# Nanobody substitutions against holo-[acyl-carrier-protein] synthase

A tryptophan sits among phenylalanines at this site on bacterial holo-[acyl-carrier-protein] synthase, near a helix bearing both charged and nonpolar side chains. The binder is a 115-residue nanobody. All structures and outcomes here are computed predictions, and none has been tested by experiment.

Target sequence: MPIGLGVDIITISRMRDVLETGGKVFMDKVFTPWEQQRAETHPDRVAYLAMTFAAKEAIFKTFGIGWETGVQFKEIEVRDGEHGEPIPVLTGRFAELASGRDVSRVLLSLSYDGDYAVAVATLSK

Starting binder: EVQLVESGGGLVQAGESLRLSCAASGSISSFSGLGWYRQPPGKQREGVAAILNERNSFYAESVKGRFAISKANAKNTVYLQMNSLRPEDTAVYYCKVTRRGQSYWGQGTQVTVSS

Backbone model:
Amino acid sequence: MPIGLGVDIITISRMRDVLETGGKVFMDKVFTPWEQQRAETHPDRVAYLAMTFAAKEAIFKTFGIGWETGVQFKEIEVRDGEHGEPIPVLTGRFAELASGRDVSRVLLSLSYDGDYAVAVATLSK
Amino acid sequence: EVQLVESGGGLVQAGESLRLSCAASGSISSFSGLGWYRQPPGKQREGVAAILNERNSFYAESVKGRFAISKANAKNTVYLQMNSLRPEDTAVYYCKVTRRGQSYWGQGTQVTVSS
């Protein structure tokens, strides 16, 4: 039984504007080196980044906490699983928080269509 | 076309604070990308701060903890609060906004920090 649920949606056009304005400062703060490199091989770079950002927001929401807790975006890395499925990897402060709640599994689903990118995340023990 | 006017620059002593403003023509709520850049003397323009959303702002490491970016939608204005200024913060500061893939720059405002 899931013990947390989170969802996030962002428009791809909004992500494009943020990337353009924020440049390297934004990119390096939010995305891990692996994610940045993986974005370059995705058919739609900006859609990938938008989905990845939405994934991190969705996962954050499953814990019911605000960003003021000190956790950072790069403490959540979204990797490719064996079949291309999104696999979240938690590190640092966020991993400690998950361990403290006996979270054994974080499930993630991503999609985009048109200008919308969406992510859904669940926590289970 | 979007026009941006920066203000609030000037000459200050190290340790003091300044608040830069960037007033935009039209509604700032329609802009998704909002940020500040600076160009130190003899160097390339570099990013300083950017707003992602209502809860998240991002900063260059050299200014983290000292600078704060914000916006006031009702005033169509983006701000940069600069605290604990250092001589190396001396630069022309530019705001940058992006809407629908189009980027717009302000004219720049000079900030000079003397020791």
């Amino acid at each position: 039984m899931p013990i947390g649920l989170g969802v996030d949606i962002i428009t791809i056009s909004r992500m494009r504007d943020v990337l353009e304005t924020g440049g390297k400062v934004f990119m390096d703060k939010v995305f891990t080196p692996w994610e940045q490199q993986r974005a370059e091989t995705h058919p739609d770079r900006v859609a990938y980044l938008a989905m990845t950002f939405a994934a991190k927001e969705a996962i954050f929401k499953t814990f019911g906490i605000g960003w003021e807790t000190g956790v950072q975006f790069k403490e959540i890395e979204v990797r490719d699983g064996e079949h291309g499925e999104p696999i979240p990897v938690l590190t640092g402060r966020f991993a400690e928080l998950a361990s403290g709640r006996d979270v054994s599994r974080v499930l993630l689903s991503l999609s985009y269509d048109g200008d919308y990118a969406v992510a859904v995340a669940t926590l289970s023990k | 076309e979007v026009q941006l006017v920066e203000s609030g620059g000037g000459l200050v002593q190290a340790g003091e604070s300044l608040r830069l403003s960037c007033a935009a023509s039209g509604s700032i709520s329609s802009f998704s990308g909002l940020g500040w850049y600076r160009q130190p003397p003899g160097k390339q323009r570099e990013g300083v701060a950017a707003i992602l959303n209502e809860r998240n702002s991002f900063y260059a490491e050299s200014v983290k903890g000292r600078f704060a970016i914000s916006k006031a939608n009702a005033k169509n204005t983006v701000y940069l609060q600069m605290n604990s200024l250092r001589p190396e913060d001396t630069a022309v500061y530019y705001c940058k906004v992006t809407r629908r893939g189009q980027s717009y720059w302000g004219q720049g405002t000079q900030v000079t920090v003397s020791s």

Numbering runs sequentially along each chain, with no antibody scheme. At the start, the binder's CDR1 and CDR3 meet the target helix carrying R14, D17, E20 and T21, while CDR2 reaches target F26, F53, W67 and F73. Each mutant is made from the running best, initially the starting binder, and compared with it.

## 1. N56D

Computed against the running best, N56D is about flat for binding. In CDR2, N56 packs against target W67 and F73. The aspartate keeps the W67 contact and adds a hydrogen bond to it, but leaves F73 and puts a negative charge near target E57. These effects may cancel, and the substitution is not kept.

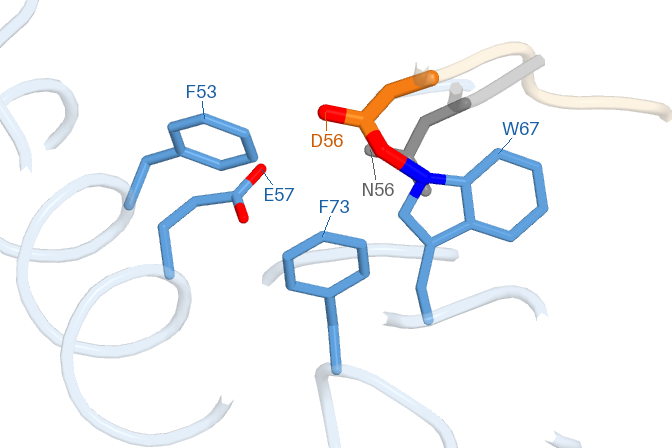
N56D near target F53, E57, W67 and F73, with the old side chain gray, the new one orange and target residues blue. Each close-up shows one of several predicted models, with close polar atoms joined by dashes; some don't hold up in repeat predictions, and the text doesn't count them.

## 2. T98R

With T98R, the predicted affinity for the target falls sharply. T98, in CDR3, rests against target D17 and E20 and hydrogen-bonds to T21. Arginine might seem a natural partner for those acids, but the mutant has no reliable bound structure. The long side chain probably lacks room against the helix, and T98 stays.

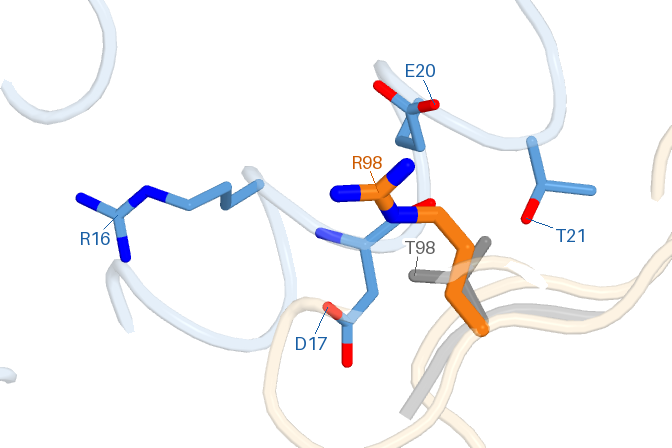
T98R, laid onto the earlier design's pose, with target R16, D17, E20 and T21.

## 3. N56W

Against the running best, N56W likely wins on binding. Tryptophan retains the asparagine's contacts with target W67 and F73, and also packs against and hydrogen-bonds to E57. The indole seems well suited here, offering a broad face to aromatic neighbours and an NH to the acid.

Elsewhere, binder Y37 gains packing on target T21, while binder G33 loses its backbone hydrogen bond to that residue. This mutant becomes the running best.

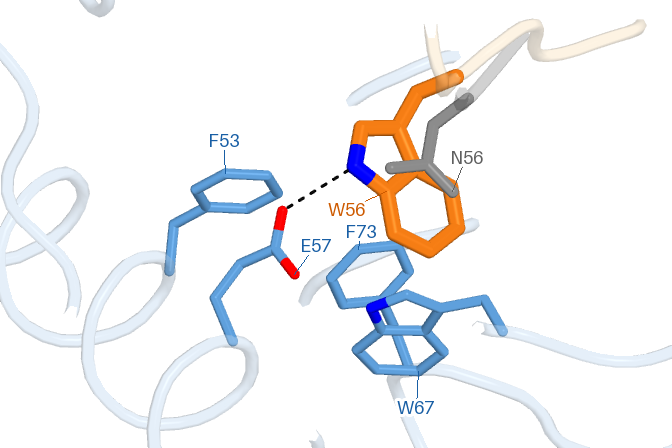
N56W beside target F53, E57, W67 and F73.

## 4. G101R

Relative to the running best, G101R is predicted to make the nanobody a much poorer binder. G101, in CDR3, hydrogen-bonds to target D17 through its backbone, and the arginine mutant cannot be placed on the target with confidence. The loop may need glycine's flexibility or small size to approach so closely. G101 is retained.

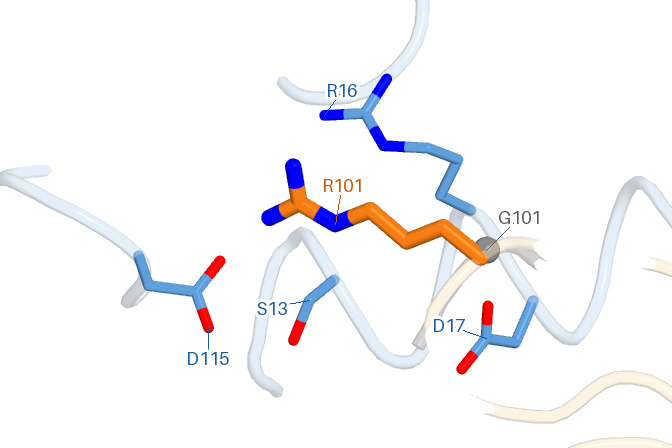
G101R with target S13, R16, D17 and D115.

## 5. S32T

The S32T mutant shows essentially unchanged binding in the prediction. At this CDR1 position, serine and threonine both pack against target R14 and D17 and hydrogen-bond to D17. The hydroxyl is conserved and the extra methyl appears to add little, so S32 stays.

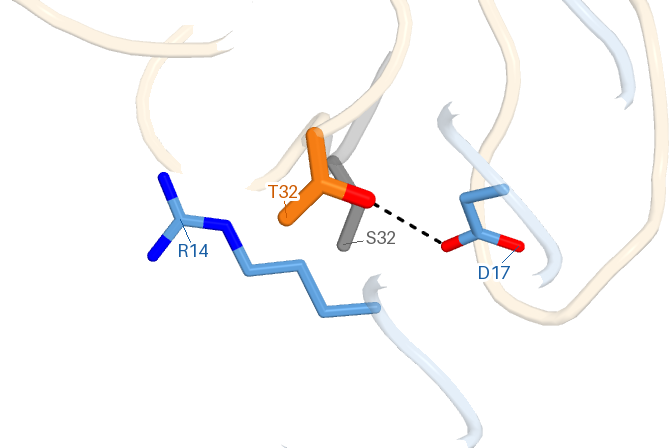
S32T next to target R14 and D17.

## 6. W56L

The computed effect of W56L is negative for binding. Leucine keeps target F73 and reaches F53, but gives up W67 and both the packing and the hydrogen bond with E57.

The whole binder also shifts. Its S32 leaves target D17 for T11 and D115, and its Y37 loses a hydrogen bond to the backbone of target T21. The loss could come from the missing indole, the shift or both. W56 remains.

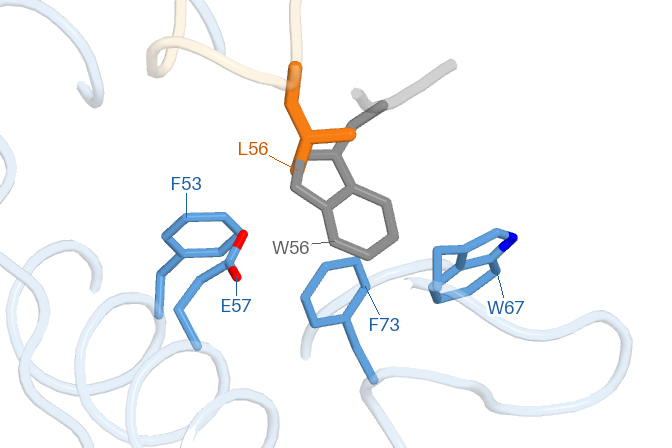
W56L among target F53, E57, W67 and F73.

## 7. T98I

With T98I, the modelled affinity drops steeply, and no dependable pose emerges. Isoleucine shares threonine's branched shape but is larger and lacks the hydroxyl. It cannot make a side-chain hydrogen bond to target T21, and its hydrocarbon may sit poorly against D17 and E20. The substitution is dropped.

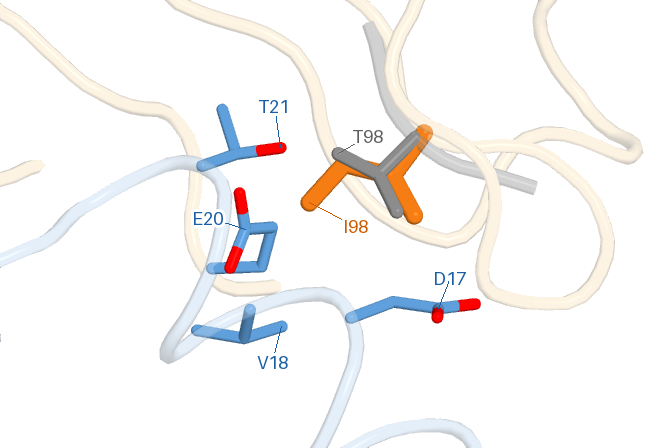
T98I, placed on the earlier design's pose, with target D17, V18, E20 and T21.

## 8. W56I

Against the running best, W56I likely ties on binding. Like leucine, isoleucine packs on target F53 and F73 and loses E57 and W67. The binder shifts again: S32 trades target D17 for T11 and a backbone hydrogen bond to R14, and Y37 loses its bond to target T21.

The contacts do not explain why isoleucine fares better than leucine, but the tie suggests that the indole is not indispensable. The running best keeps W56.

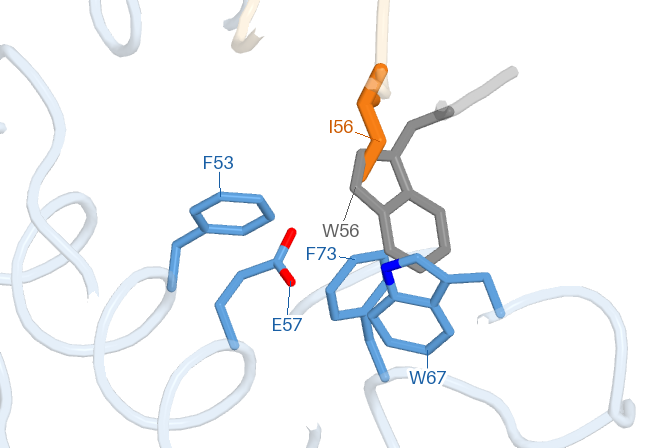
W56I with target F53, E57, W67 and F73.

## 9. T98F

Relative to the running best, T98F is expected to give a far weaker binder, with no trustworthy placement on the target. Charged, aliphatic and aromatic replacements all fare badly here. Each is larger than threonine and lacks its hydroxyl, so crowding and loss of the bond to target T21 cannot be told apart. T98 stays.

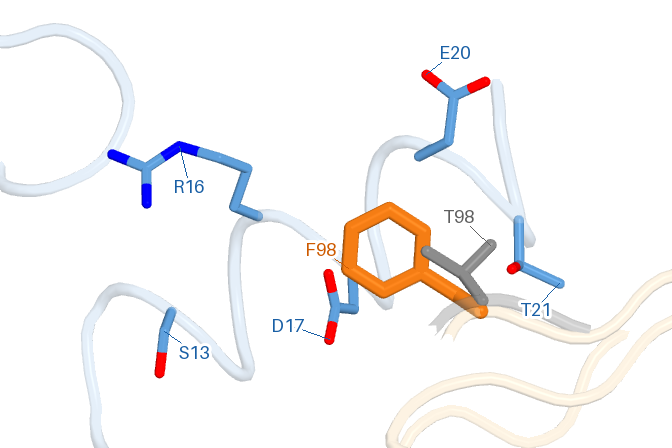
T98F, overlaid on the earlier design's pose, with target S13, R16, D17, E20 and T21.

## 10. Y59I

The Y59I mutant shows about the same predicted binding as the running best. Y59, in CDR2, only grazes target V25 and K29, while I59 makes a backbone hydrogen bond to K29. The side chain seems to matter little at this edge of the interface, and the substitution is not carried forward.

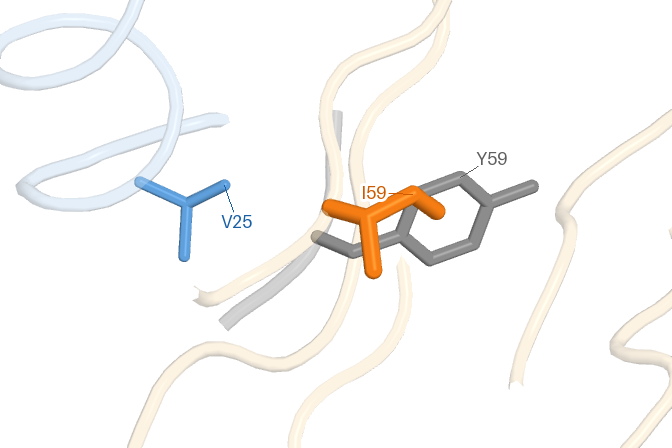
Y59I near target V25.

## 11. L52Q

In the computed comparison, L52Q is negative for binding. L52, in CDR2, sits against target V18, F26 and F53, and glutamine touches the same residues. The likely cost is chemical: these hydrophobic neighbours offer an amide nothing to replace its hydrogen bonds with water. Glutamine is not kept.

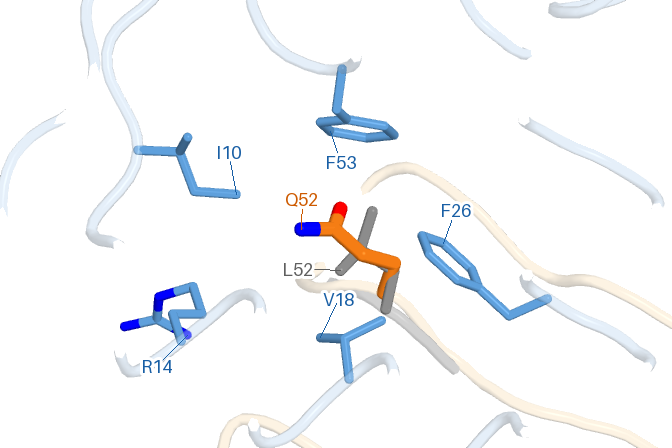
L52Q with target I10, R14, V18, F26 and F53.

## 12. L52M

With L52M, the predicted affinity rises substantially. Methionine keeps leucine's contacts with target V18, F26 and F53, extends to I10 and M15, and gains a backbone hydrogen bond with R14. Binder R55 also now packs against target E57.

A long, flexible, nonpolar chain probably fills this pocket better than branched leucine, without the polar penalty of glutamine. This mutant, carrying W56 and M52, becomes the running best.

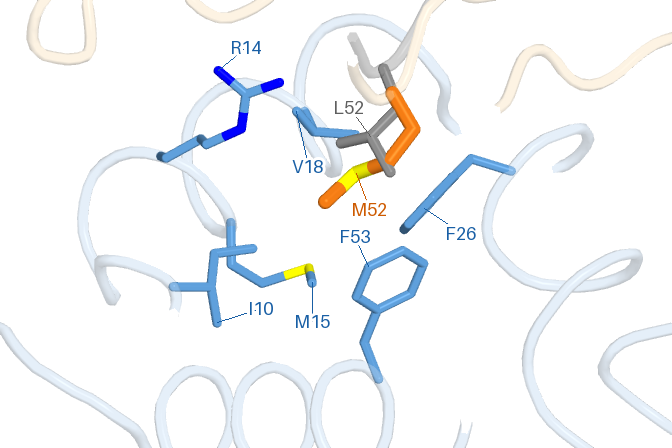
L52M among target I10, R14, M15, V18, F26 and F53.

## 13. M52N

Against the running best, M52N likely loses on binding by a wide margin, and the prediction finds no convincing pose. Asparagine is both short and polar, so it presumably underfills the pocket while bringing an amide against target V18, F26 and F53. This agrees with the glutamine result, and M52 stays.

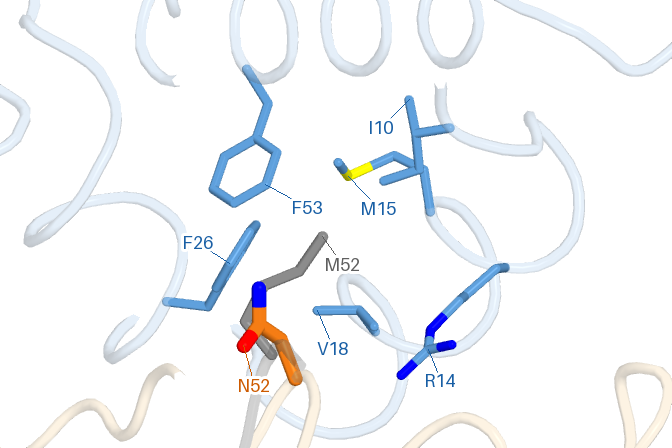
M52N with target I10, R14, M15, V18, F26 and F53.

## 14. G33N

Relative to the running best, G33N makes the nanobody a much poorer binder in the prediction. G33, in CDR1, just brushes target D17 and T21, yet the mutant's bound position is left uncertain. Light contact need not mean spare room: glycine may be what lets the loop lie against the helix. G33 is retained.

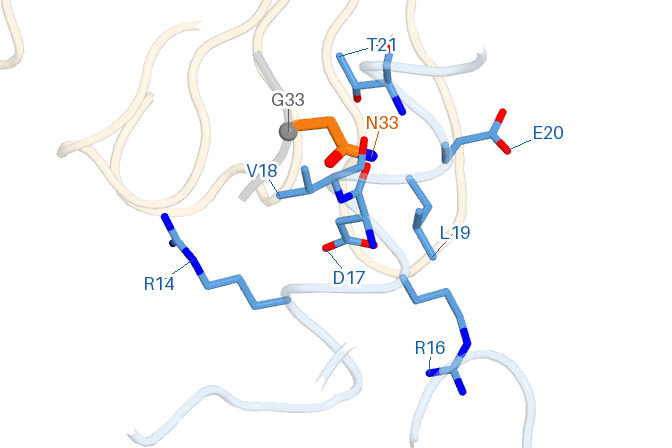
G33N, set onto the earlier design's pose, with the target stretch including R14, D17, V18, E20 and T21.

## 15. S103H

The S103H mutant shows greatly reduced predicted binding. Histidine at this CDR3 position hydrogen-bonds to target E20, just as serine does, but contacts disappear elsewhere. Binder Y37 stops packing on target T21, M52 loses its backbone bond with target R14, and R55 stops packing on target E57. The larger ring may disturb how the whole binder sits, and S103 stays.

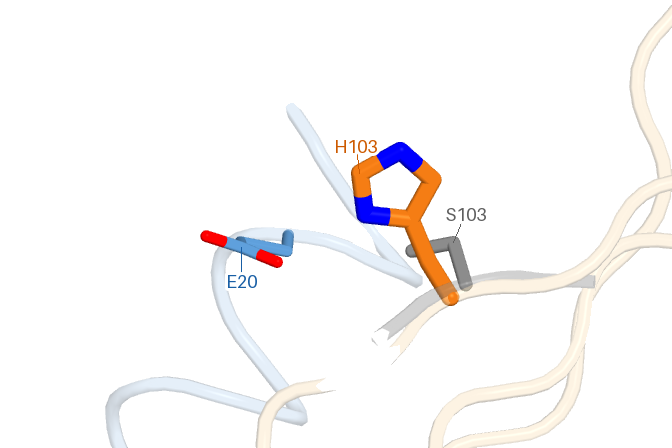
S103H beside target E20.

## 16. I51Y

Computed against the running best, I51Y is positive for binding. I51, in CDR2, scarcely meets target V18, tyrosine makes no persistent target contact, and binder K96 loses packing on target E20. The contacts do not explain the gain, though an indirect effect on neighbouring M52 is conceivable. The substitution is kept.

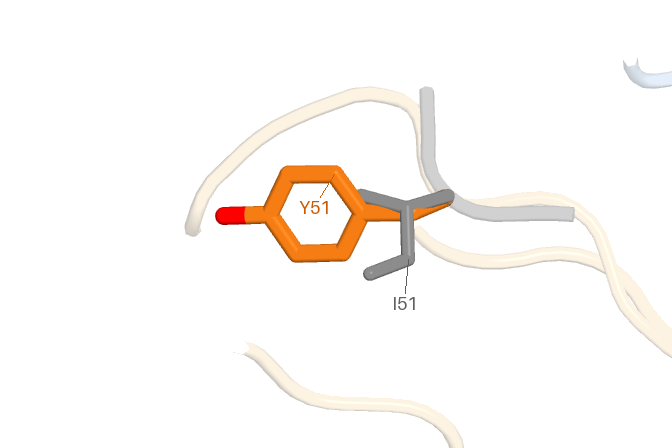
Close-up of I51Y, with no target residue near enough to be drawn.

## What this target wants

The best design overall combines I51Y, L52M and N56W. It is predicted to bind far better than the starting nanobody, with a confidently modelled interface.

Final binder: EVQLVESGGGLVQAGESLRLSCAASGSISSFSGLGWYRQPPGKQREGVAAYMNERWSFYAESVKGRFAISKANAKNTVYLQMNSLRPEDTAVYYCKVTRRGQSYWGQGTQVTVSS

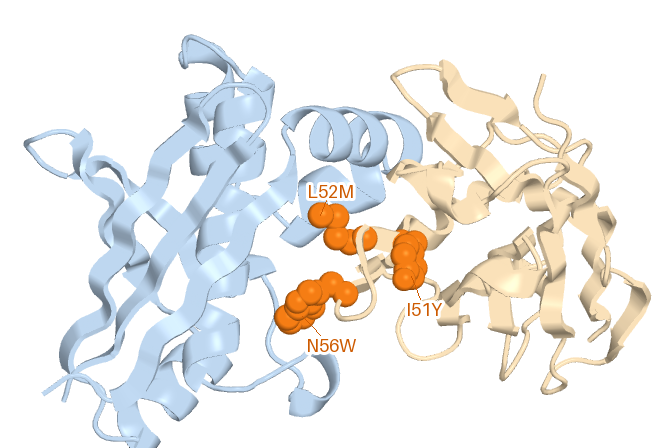
The final complex, with the target pale blue, the binder pale orange and side chains that differ from the start as orange spheres.

The predictions favor hydrophobic packing from CDR2. Binder position 52 does best with flexible methionine against target V18, F26 and F53, and poorly with amides. At 56, tryptophan bonds to target E57 and packs on F60, G66, W67 and F73, although isoleucine does about as well in a shifted pose. Tyrosine is favored over isoleucine at 51 for reasons that remain unclear.

Other contacts in the final model are untested by substitution. Binder F58 packs on target F26, K29, V30 and F73, and Y37 bonds to the backbone of target T21. Binder R55, E61 and K96 form salt bridges with target E57, K29 and E20, respectively.

Along the target helix bearing D17, E20 and T21, the predictions favor keeping the binder's side chains small: glycine at 33 and 101, threonine at 98 and serine at 103. Binder positions 32 and 59 tolerate the substitutions tried. Avoid polar side chains in the pocket around 52 and added bulk at 33, 98, 101 and 103, even where a positive charge looks complementary to the target's acids.